The target is an initiation-specific alpha-1,6-mannosyltransferase from Aspergillaceae.

Target sequence: MDHASAAKTIHETNIKTENTKLPPNRKLPRSSHTQSSIPFKLWQKAGSQKINEARQKDVHSWLDVNPRLRHEILTDDSADEYAREHFAEYPDVLNHYLSLPVPILKADLLRQLILYIDGGIWSDLDVTCHRPISTWIPEQYQNKTNVVVGLEFDGFQFASWTIMTKPKTSHIVAVIKYVIDKLKATAAQHHVTTAELNMTMINDVVELTGPQAMTVAILQNLQKEMGVPVGRANITNIKEPTLFQDVLVLPNAAFASRQGGYPEDRGPYLVEHHYAGSWKNANGGETKS

Starting minibinder sequence (90 residues): MITEEEWIKKLAKVFDISEEEAKELIDENREKFEKSLERLNEAGPNLERFLKGLLLSRPGVRELLEQGDKELYLKKLRKMLKTFFGVFSE

Structure prediction before any mutation:
């Protein structure tokens, strides 16, 4: 899919808007960066195949439910250019991203790179948005929240199909470092470079680059920064949005309604993951080799 | 309330493996399996959907059966279940 055809509604960052910050007589206070501390921009990635009609409906649900939501869908080429542009000064990260041969690993890492640089909302293409993003963070947490995650299986892992975050958080740094370290360790175990990794060498994508990796890295970072044990026992039985330092953990129904295996009192239903891509990503995100 | 025998049958059904293979997966994780039962029995009627969701959340794993690579499939399942029981035993 062509980047231009999929992203024609993009009104991304405009430096000129910020550069012309003339003092308005309207008296915007010094917090005139009131563009939410979490940028109001949806980021998605398309694979090599056309976005089918069902996925187009899912994408449009975000725009319909969230007026003025900015939106960008990256392609393989524009994702590589994004990484080159923003990670030129981090050659270890950039080289690992660019050299990964397995598309699903690359997509999982890309998610974190975007959330680190730009923040905003990441969503897989097969996710329907049911409630406005403006309702996801309770009012008492609005100025305290830098990362929003949902739960799967009542705290088994964070849902990776929708993540909302401020740019440059220490939590996303921790995820990127954790993933890069795991990739290096896996490659070393097989006596190859990361560029030579293939699916037969990977025991579990979910633990290497996916939602388990993200869960472990964020919990470890919370433990480090809070100075107390933080583990999965702390994120089970969440009945209402709960803040751990600056990470807001939403109850299980928020991002994973009808997944099963939890009581009915696990919060309101915000987005719906259709699981359309999980088994199609079994070939690393391609339908052919 | 879910007995180990029922667990063996559910794993075998969901993962398309023999009951002997399912029992072996439980035995390899015996201590953590037993510690996890209280939390997992709360899932009760949804256990099959829970396990199916775990399999489907792992890219490439189910397809190994279609490719005829049973040994690699079982290796992936073993890793997945080790993590699963580990988490629910905490």
């Amino acid at each position: 899919m062509d980047h231009a055809s999929a992203a024609k509604t993009i009104h991304e960052t405009n430096i000129k808007t910020e550069n012309t910050k003339l003092p308005p007589n309207r008296k915007l206070p010094r917090s005139s960066h009131t563009q939410s501390s979490i940028p109001f921009k949806l980021w998605q990635k398309a694979g090599s195949q056309k976005i089918n009609e069902a996925r187009q409906k899912d994408v449009h649900s975000w725009l319909d439910v969230n007026p003025r939501l900015r939106h960008e869908i990256l392609t393989d080429d524009s994702a590589d250019e994004y990484a080159r542009e923003h990670f030129a000064e981090y050659p270890d990260v950039l080289n690992h991203y660019l050299s990964l041969p397995v598309p699903i690993l690359k997509a999982d890492l890309l998610r974190q790179l975007i959330l680190y640089i730009d923040g905003g909302i990441w969503s897989d293409l097969d996710v329907t948005c049911h409630r406005p993003i403006s309702t996801w963070i309770p009012e008492q947490y609005q100025n305290k929240t830098n990362v929003v995650v949902g739960l799967e299986f009542d705290g088994f892992q964070f849902a990776s199909w929708t993540i909302m975050t401020k740019p440059k958080t220490s939590h996303i740094v921790a995820v990127i470092k954790y993933v890069i370290d795991k990739l290096k360790a896996t490659a070393a175990q097989h006596h190859v470079t990361t560029a030579e990794l293939n699916m037969t060498m990977i025991n579990d994508v979910v633990e290497l680059t996916g939602p388990q990796a993200m869960t472990v890295a964020i919990l470890q970072n919370l433990q480090k920064e809070m100075g107390v044990p933080v583990g999965r026992a702390n994120i089970t039985n969440i009945k209402e949005p709960t803040l751990f330092q600056d990470v807001l953990v939403l109850p299980n129904a928020a991002f994973a309604s009808r997944q099963g295996g939890y009581p009915e009192d696990r919060g309101p239903y915000l987005v719906e993951h259709h699981y359309a891509g999980s088994w199609k990503n079994a070939n690393g995100g391609e339908t052919k080799s | 309330m879910i007995t180990e025998e029922e667990w063996i049958k559910k794993l075998a059904k969901v993962f398309d493996i023999s009951e002997e293979e399912a029992k072996e997966l439980i035995d390899e994780n015996r201590e953590k399996f037993e510690k996890s039962l209280e939390r997992l029995n709360e899932a009760g009627p949804n256990l099959e959907r829970f396990l199916k969701g775990l399999l489907l959340s792992r890219p490439g794993v189910r397809e190994l059966l279609e490719q005829g690579d049973k040994e690699l499939y079982l290796k992936k399942l073993r890793k997945m279940l080790k993590t699963f029981f580990g988490v629910f035993s905490e």

None of these binders has been made or assayed; all structures and binding effects are computed predictions.

Following N46D, the target is predicted to be bound better than by the starting design. N46, in a binder loop, rests against target G261, whereas D46 forms a backbone-to-backbone hydrogen bond with target G260. Binder P45 and S57 also gain contacts with target Y262 and F153, respectively. Because the new bond involves only main-chain atoms, aspartate may help by changing how the loop sits. N46D is carried forward.

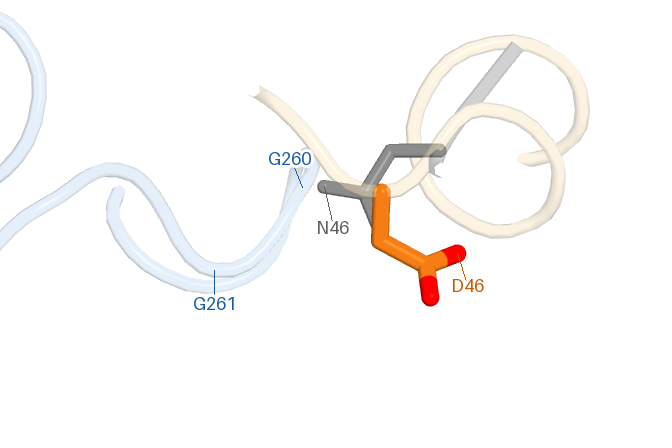
N46D beside target G260 and G261, with the old side chain in gray, the new one in orange and target residues in blue. Only one of the repeated predictions is pictured each time, with dashes for its possible hydrogen bonds; some don't hold up in repeat predictions, and the text doesn't count them.

Computationally, the binder carrying R39P, P45V and F84R binds far less favorably than the best design so far. Beforehand, R39 in helix 2 touches target T236, loop residue P45 touches target Y262, and F84 in helix 5 lies against target F156. The variant cannot be placed reliably on the target. Proline may disrupt the helix, and arginine may suit a hydrophobic contact poorly, but the effects are not separable. None of the substitutions is kept.

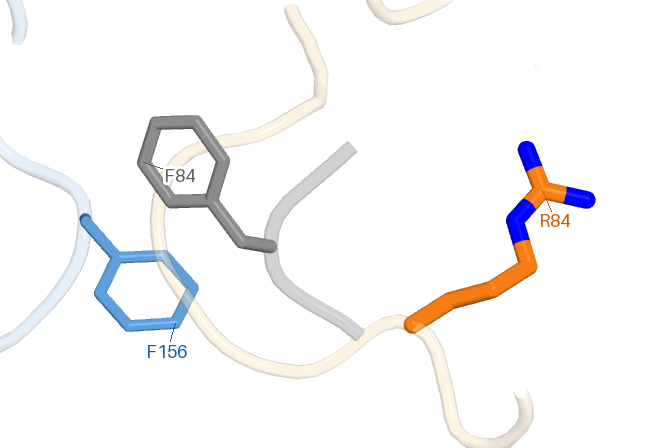
F84R near target F156, with the variant superimposed on the earlier design's pose.

With A43I, E63A and K79F, predicted engagement with the target intensifies. In helix 2, I43 settles against target Y262, which alanine only grazes. In helix 4, position 63 moves from target K280 and N281 to N281 and A282. In helix 5, F79 keeps lysine's contact with target N203 but gives up its salt bridge to target E207. Binder F88 gains target F153, while the recent P45 and S57 contacts disappear. Added nonpolar packing may outweigh the lost salt bridge, although no single substitution can be credited. All three are carried forward.

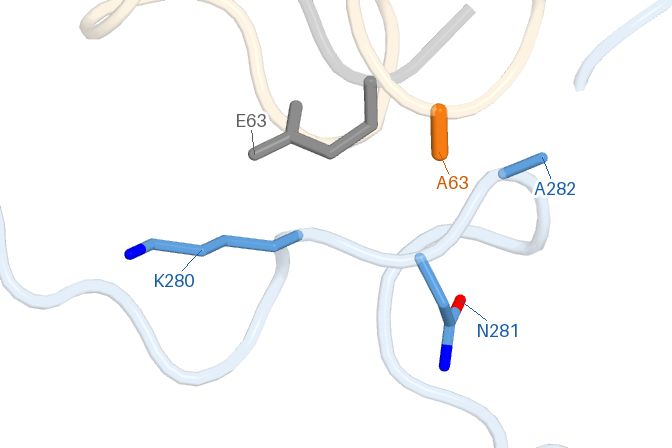
E63A with target K280, N281 and A282.

With K76L in place, the modelled binder appears to fall far short of the best design so far. K76, in helix 5, hydrogen-bonds to the backbone of target M199 and I202. A leucine side chain cannot donate such bonds, and the variant has no dependable binding position. This suggests that the lysine amine anchors the interface, and K76 is retained.

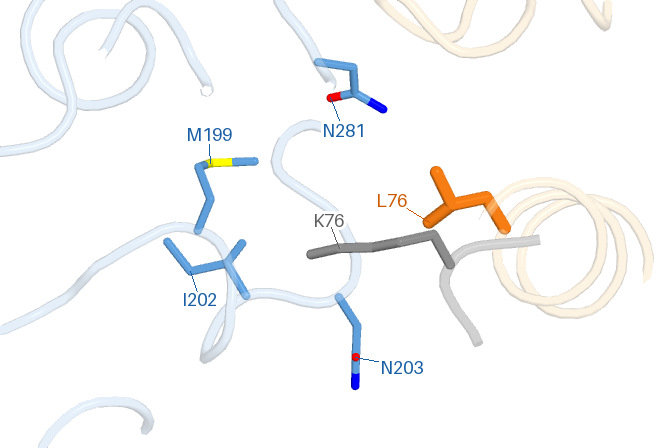
K76L with target M199, I202, N203 and N281.

Following I43F, L56R and R58L, the target is expected to be bound far worse than by the best design so far. Before the change, I43 meets target Y262, L56 in helix 3 meets target Y275, and loop residue R58 lies along target V206 while forming a salt bridge with target D204. Afterward, the complex is too uncertain for contacts to be assigned. Removing the salt bridge is a plausible cause, but any of the three substitutions could contribute. The variant is set aside.

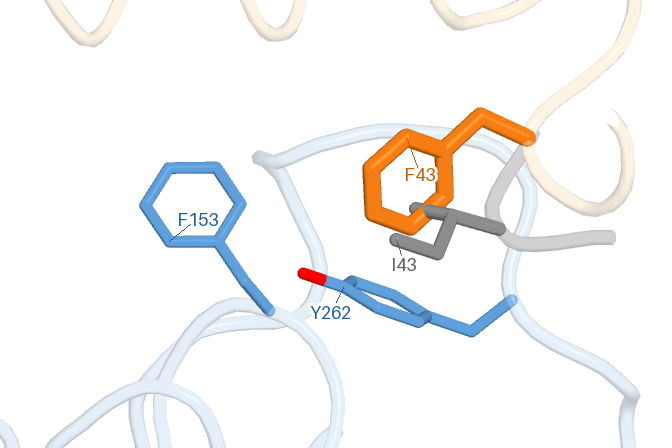
I43F near target F153 and Y262, with the variant overlaid on the earlier design's pose.

Computationally, the binder carrying R58F, F79K and F84L binds less favorably than the best design so far. F58 touches target F156, D204 and V206 but cannot pair with the aspartate's charge. K79 restores the salt bridge to target E207, and L84 stays against target F156. The binder shifts, and its K76 loses the hydrogen bond to target M199. The restored salt bridge seems not to offset the other changes, and the variant is dropped.

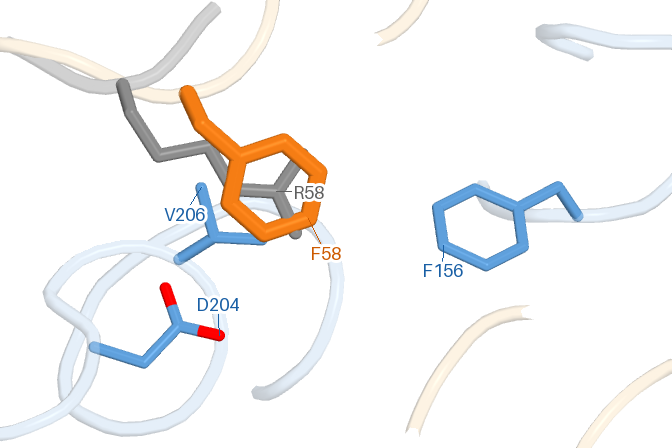
R58F with target F156, D204 and V206.

With R39Q, L54H and A63R, predicted engagement with the target fades sharply. In the best design so far, R39 hydrogen-bonds to the backbone of target D154, L54 in helix 3 contacts target F153, and A63 sits against target N281 and A282. No trustworthy arrangement emerges for the variant. Histidine may be too polar for the aromatic surface, or arginine too bulky at position 63, and the loss of R39 may also matter. None is adopted.

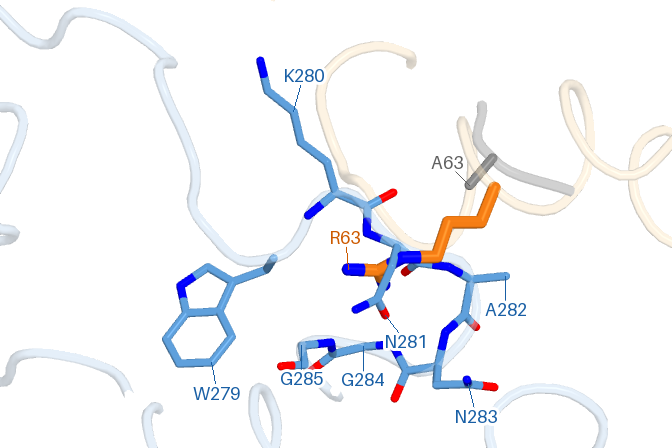
A63R beside target residues W279 through G285, with the variant placed in the earlier design's pose.

With E90I in place, the modelled binder appears to roughly match the best design so far. The C-terminal E90 forms a salt bridge with target R232, whereas I90 makes no persistent contact. That bridge probably contributes little, as is common at flexible, solvent-exposed chain ends. E90 stays.

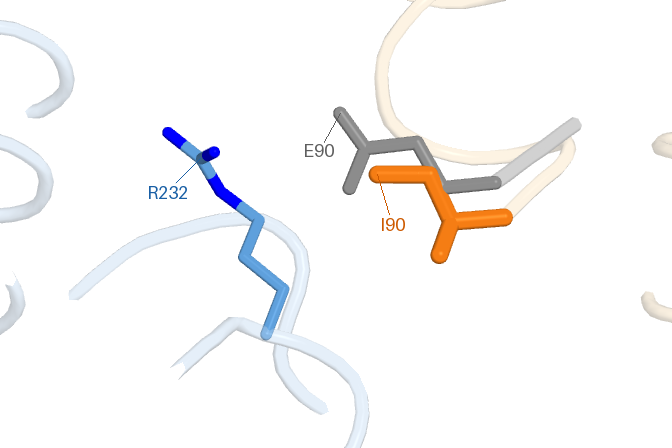
E90I with target R232.

Following F79A, the target is predicted to be bound about as well as by the best design so far. Alanine still touches target N203, although binder T83 loses contact with target F156. The aromatic ring therefore seems dispensable, which argues against its packing as the source of the earlier three-substitution gain. With no clear benefit from alanine, F79 remains.

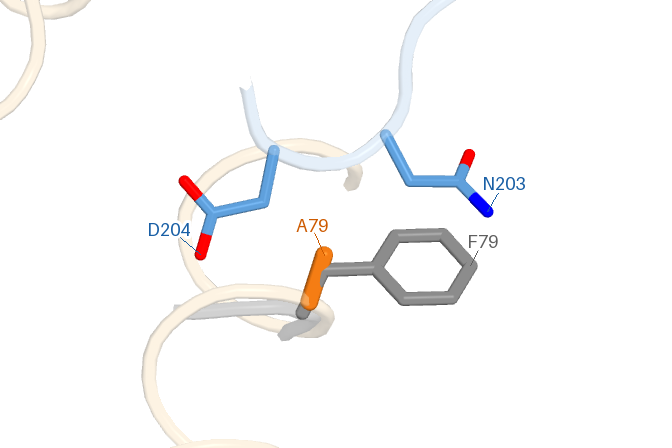
F79A with target N203 and D204.

Computationally, the binder carrying L56R alone binds more favorably than the best design so far. Like leucine, arginine lies against target Y275. Binder F50 gains target F156, binder L54 moves from target F153 to F156, and binder T83 loses both its contact with target F156 and its hydrogen bond to target E207. Arginine may suit the tyrosine because it offers a long aliphatic stem and a flat, cationic tip that can interact with an aromatic ring. The earlier loss with I43F, L56R and R58L thus probably arises from the other substitutions or from the combination. L56R is carried forward.

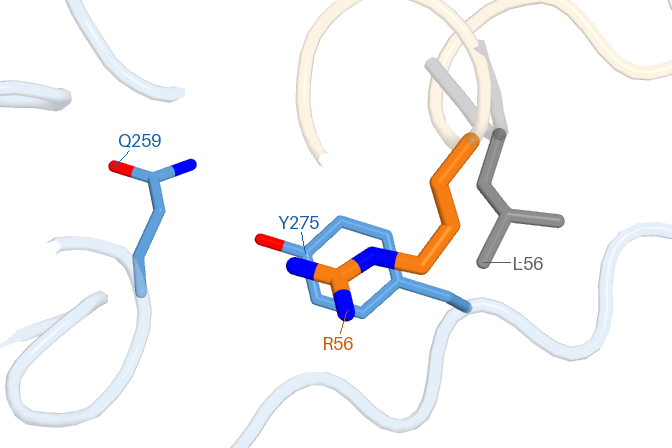
L56R with target Q259 and Y275.

The R56H variant's predicted engagement with the target weakens greatly. Histidine loses target Y275 and finds no lasting partner. New contacts from binder R58 to target D204 and from binder T83 to target E207 do not compensate. Being shorter and mostly uncharged, histidine probably cannot reproduce arginine's interaction with the ring. R56 is retained.

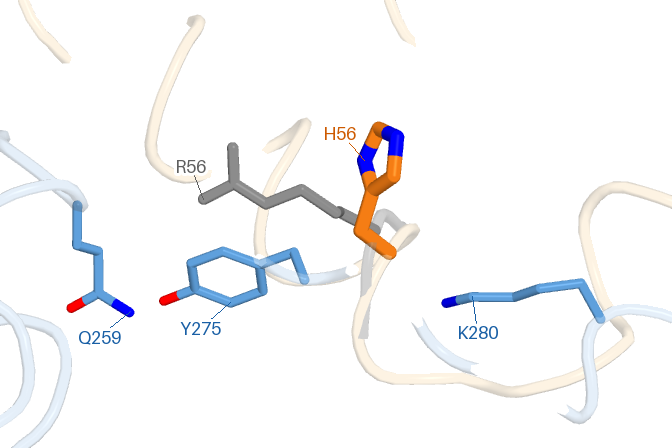
R56H with target Q259, Y275 and K280.

With R56S in place, the modelled binder appears to underperform the best design so far. Serine only brushes target Y275, and binder F50 loses target F156, although binder D46 and T83 gain hydrogen bonds to the target's G261 backbone and E207, respectively. Serine is probably too short to cover the tyrosine; the contacts do not explain why it costs less than histidine. It is not kept.

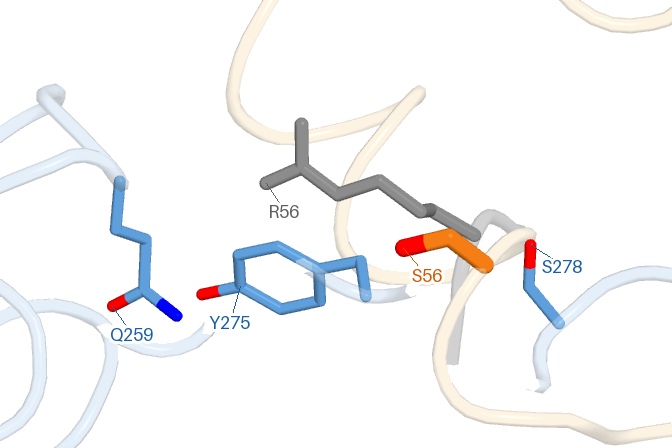
R56S with target Q259, Y275 and S278.

Following G60Q, F79L and V87Q, the target is expected to be bound far more weakly than by the best design so far. G60, in helix 4, skims target W279, N281 and A282, whereas Q60 presses against target M199, V205 and W279. L79 keeps target N203, and Q87 in helix 5 keeps target F156 but loses target R232. The binder is displaced, breaking its K76 bond to target M199 and its T83 contact with target Q212. Since position 79 tolerates alanine, bulk at position 60 or polarity at position 87 is the likelier cause. The variant is discarded.

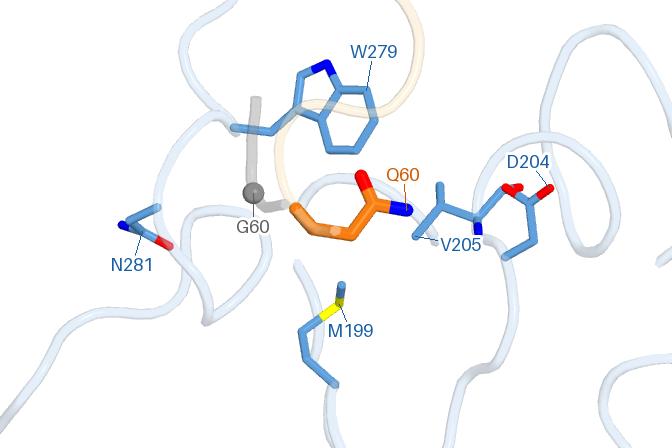
G60Q with target M199, D204, V205, W279 and N281.

Computationally, the binder carrying R56F compares unfavorably with the best design so far. Phenylalanine maintains contact with target Y275 and adds target S278, but binder F50 and L54 both leave target F156, with L54 returning to target F153. Merely reaching the tyrosine thus seems insufficient, consistent with a role for arginine's charge or shape. R56 stays.

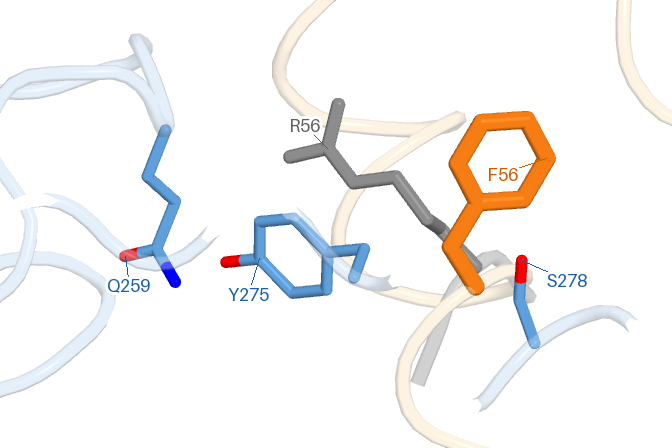
R56F with target Q259, Y275 and S278.

The R56Y variant's engagement with the target is predicted to decline. Despite its size, tyrosine makes only glancing contact with target Y275. As with phenylalanine, binder F50 and L54 lose target F156, and here binder T83 regains its hydrogen bond to target E207 without rescuing the design. A rigid ring, even with a polar tip, seems a poor replacement for the flexible, charged arginine, which is retained.

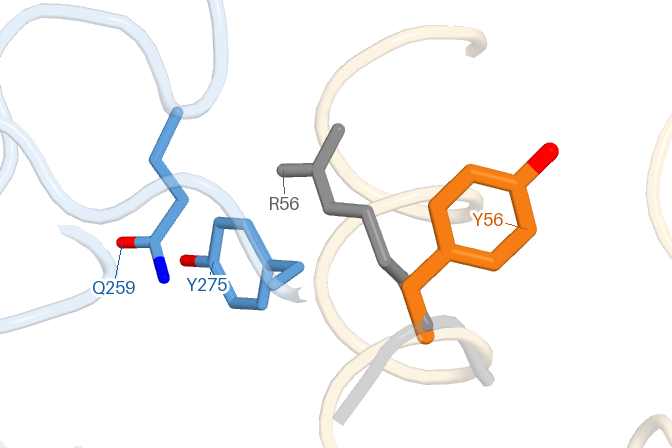
R56Y with target Q259 and Y275.

With R49Q in place, the modelled binder appears about equal to the best design so far. In helix 3, R49 contacts target Q259 and G260, while Q49 meets the same target loop at G260 and G261. Binder I43 gains target D154 and P263, binder D46 gains a main-chain hydrogen bond to target G261, and binder F50 loses target F156. These changes may balance, and a positive charge seems unnecessary here. R49Q is not carried forward.

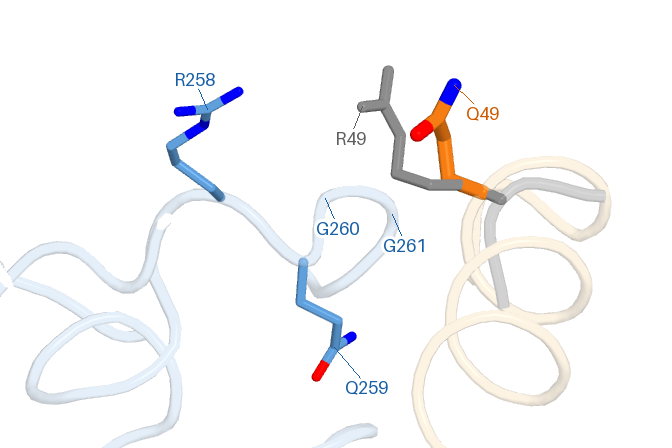
R49Q with target R258, Q259, G260 and G261.

The best design overall carries A43I, N46D, L56R, E63A and K79F. It is predicted to bind far better than the starting design, through a confidently modelled interface.

Final sequence: MITEEEWIKKLAKVFDISEEEAKELIDENREKFEKSLERLNEIGPDLERFLKGLLRSRPGVRALLEQGDKELYLKKLRFMLKTFFGVFSE

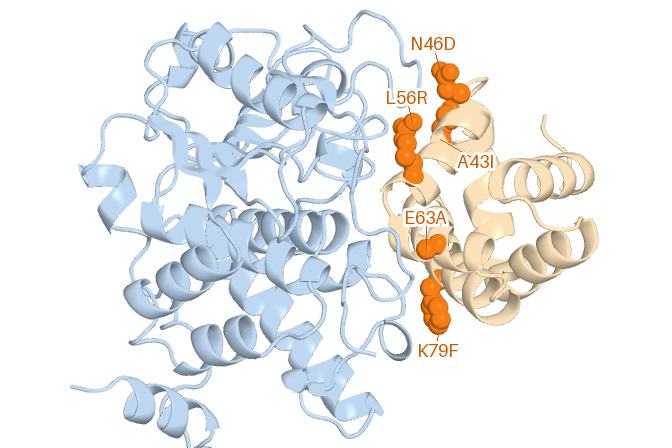
The final complex, with the target in pale blue, the binder in pale orange and side chains that differ from the start as orange spheres.

The predictions favor a binder that surrounds target F156 and neighboring F153 with hydrophobic side chains, here F50, L54, F84, V87 and F88, and places long, cationic residues at specific sites. The clearest cases are binder K76, which hydrogen-bonds to the backbone of target M199 and I202, and binder R56, which suits target Y275 better than leucine, histidine, serine, phenylalanine or tyrosine does. Aspartate is preferred to asparagine at binder position 46, beside target G260 and G261. Binder R58 opposite target D204, isoleucine at 43 and small residues at 60 and 63 also appear favorable, although only combined substitutions support them.

Binder positions 49, 79 and 90 tolerate the single substitutions tried, so not every large side chain or salt bridge seems to matter. The predictions disfavor giving up K76 or R56 and, more tentatively, removing the charge of R58, putting proline in helix 2, crowding helix 4, or placing polar side chains against the target's phenylalanine patch.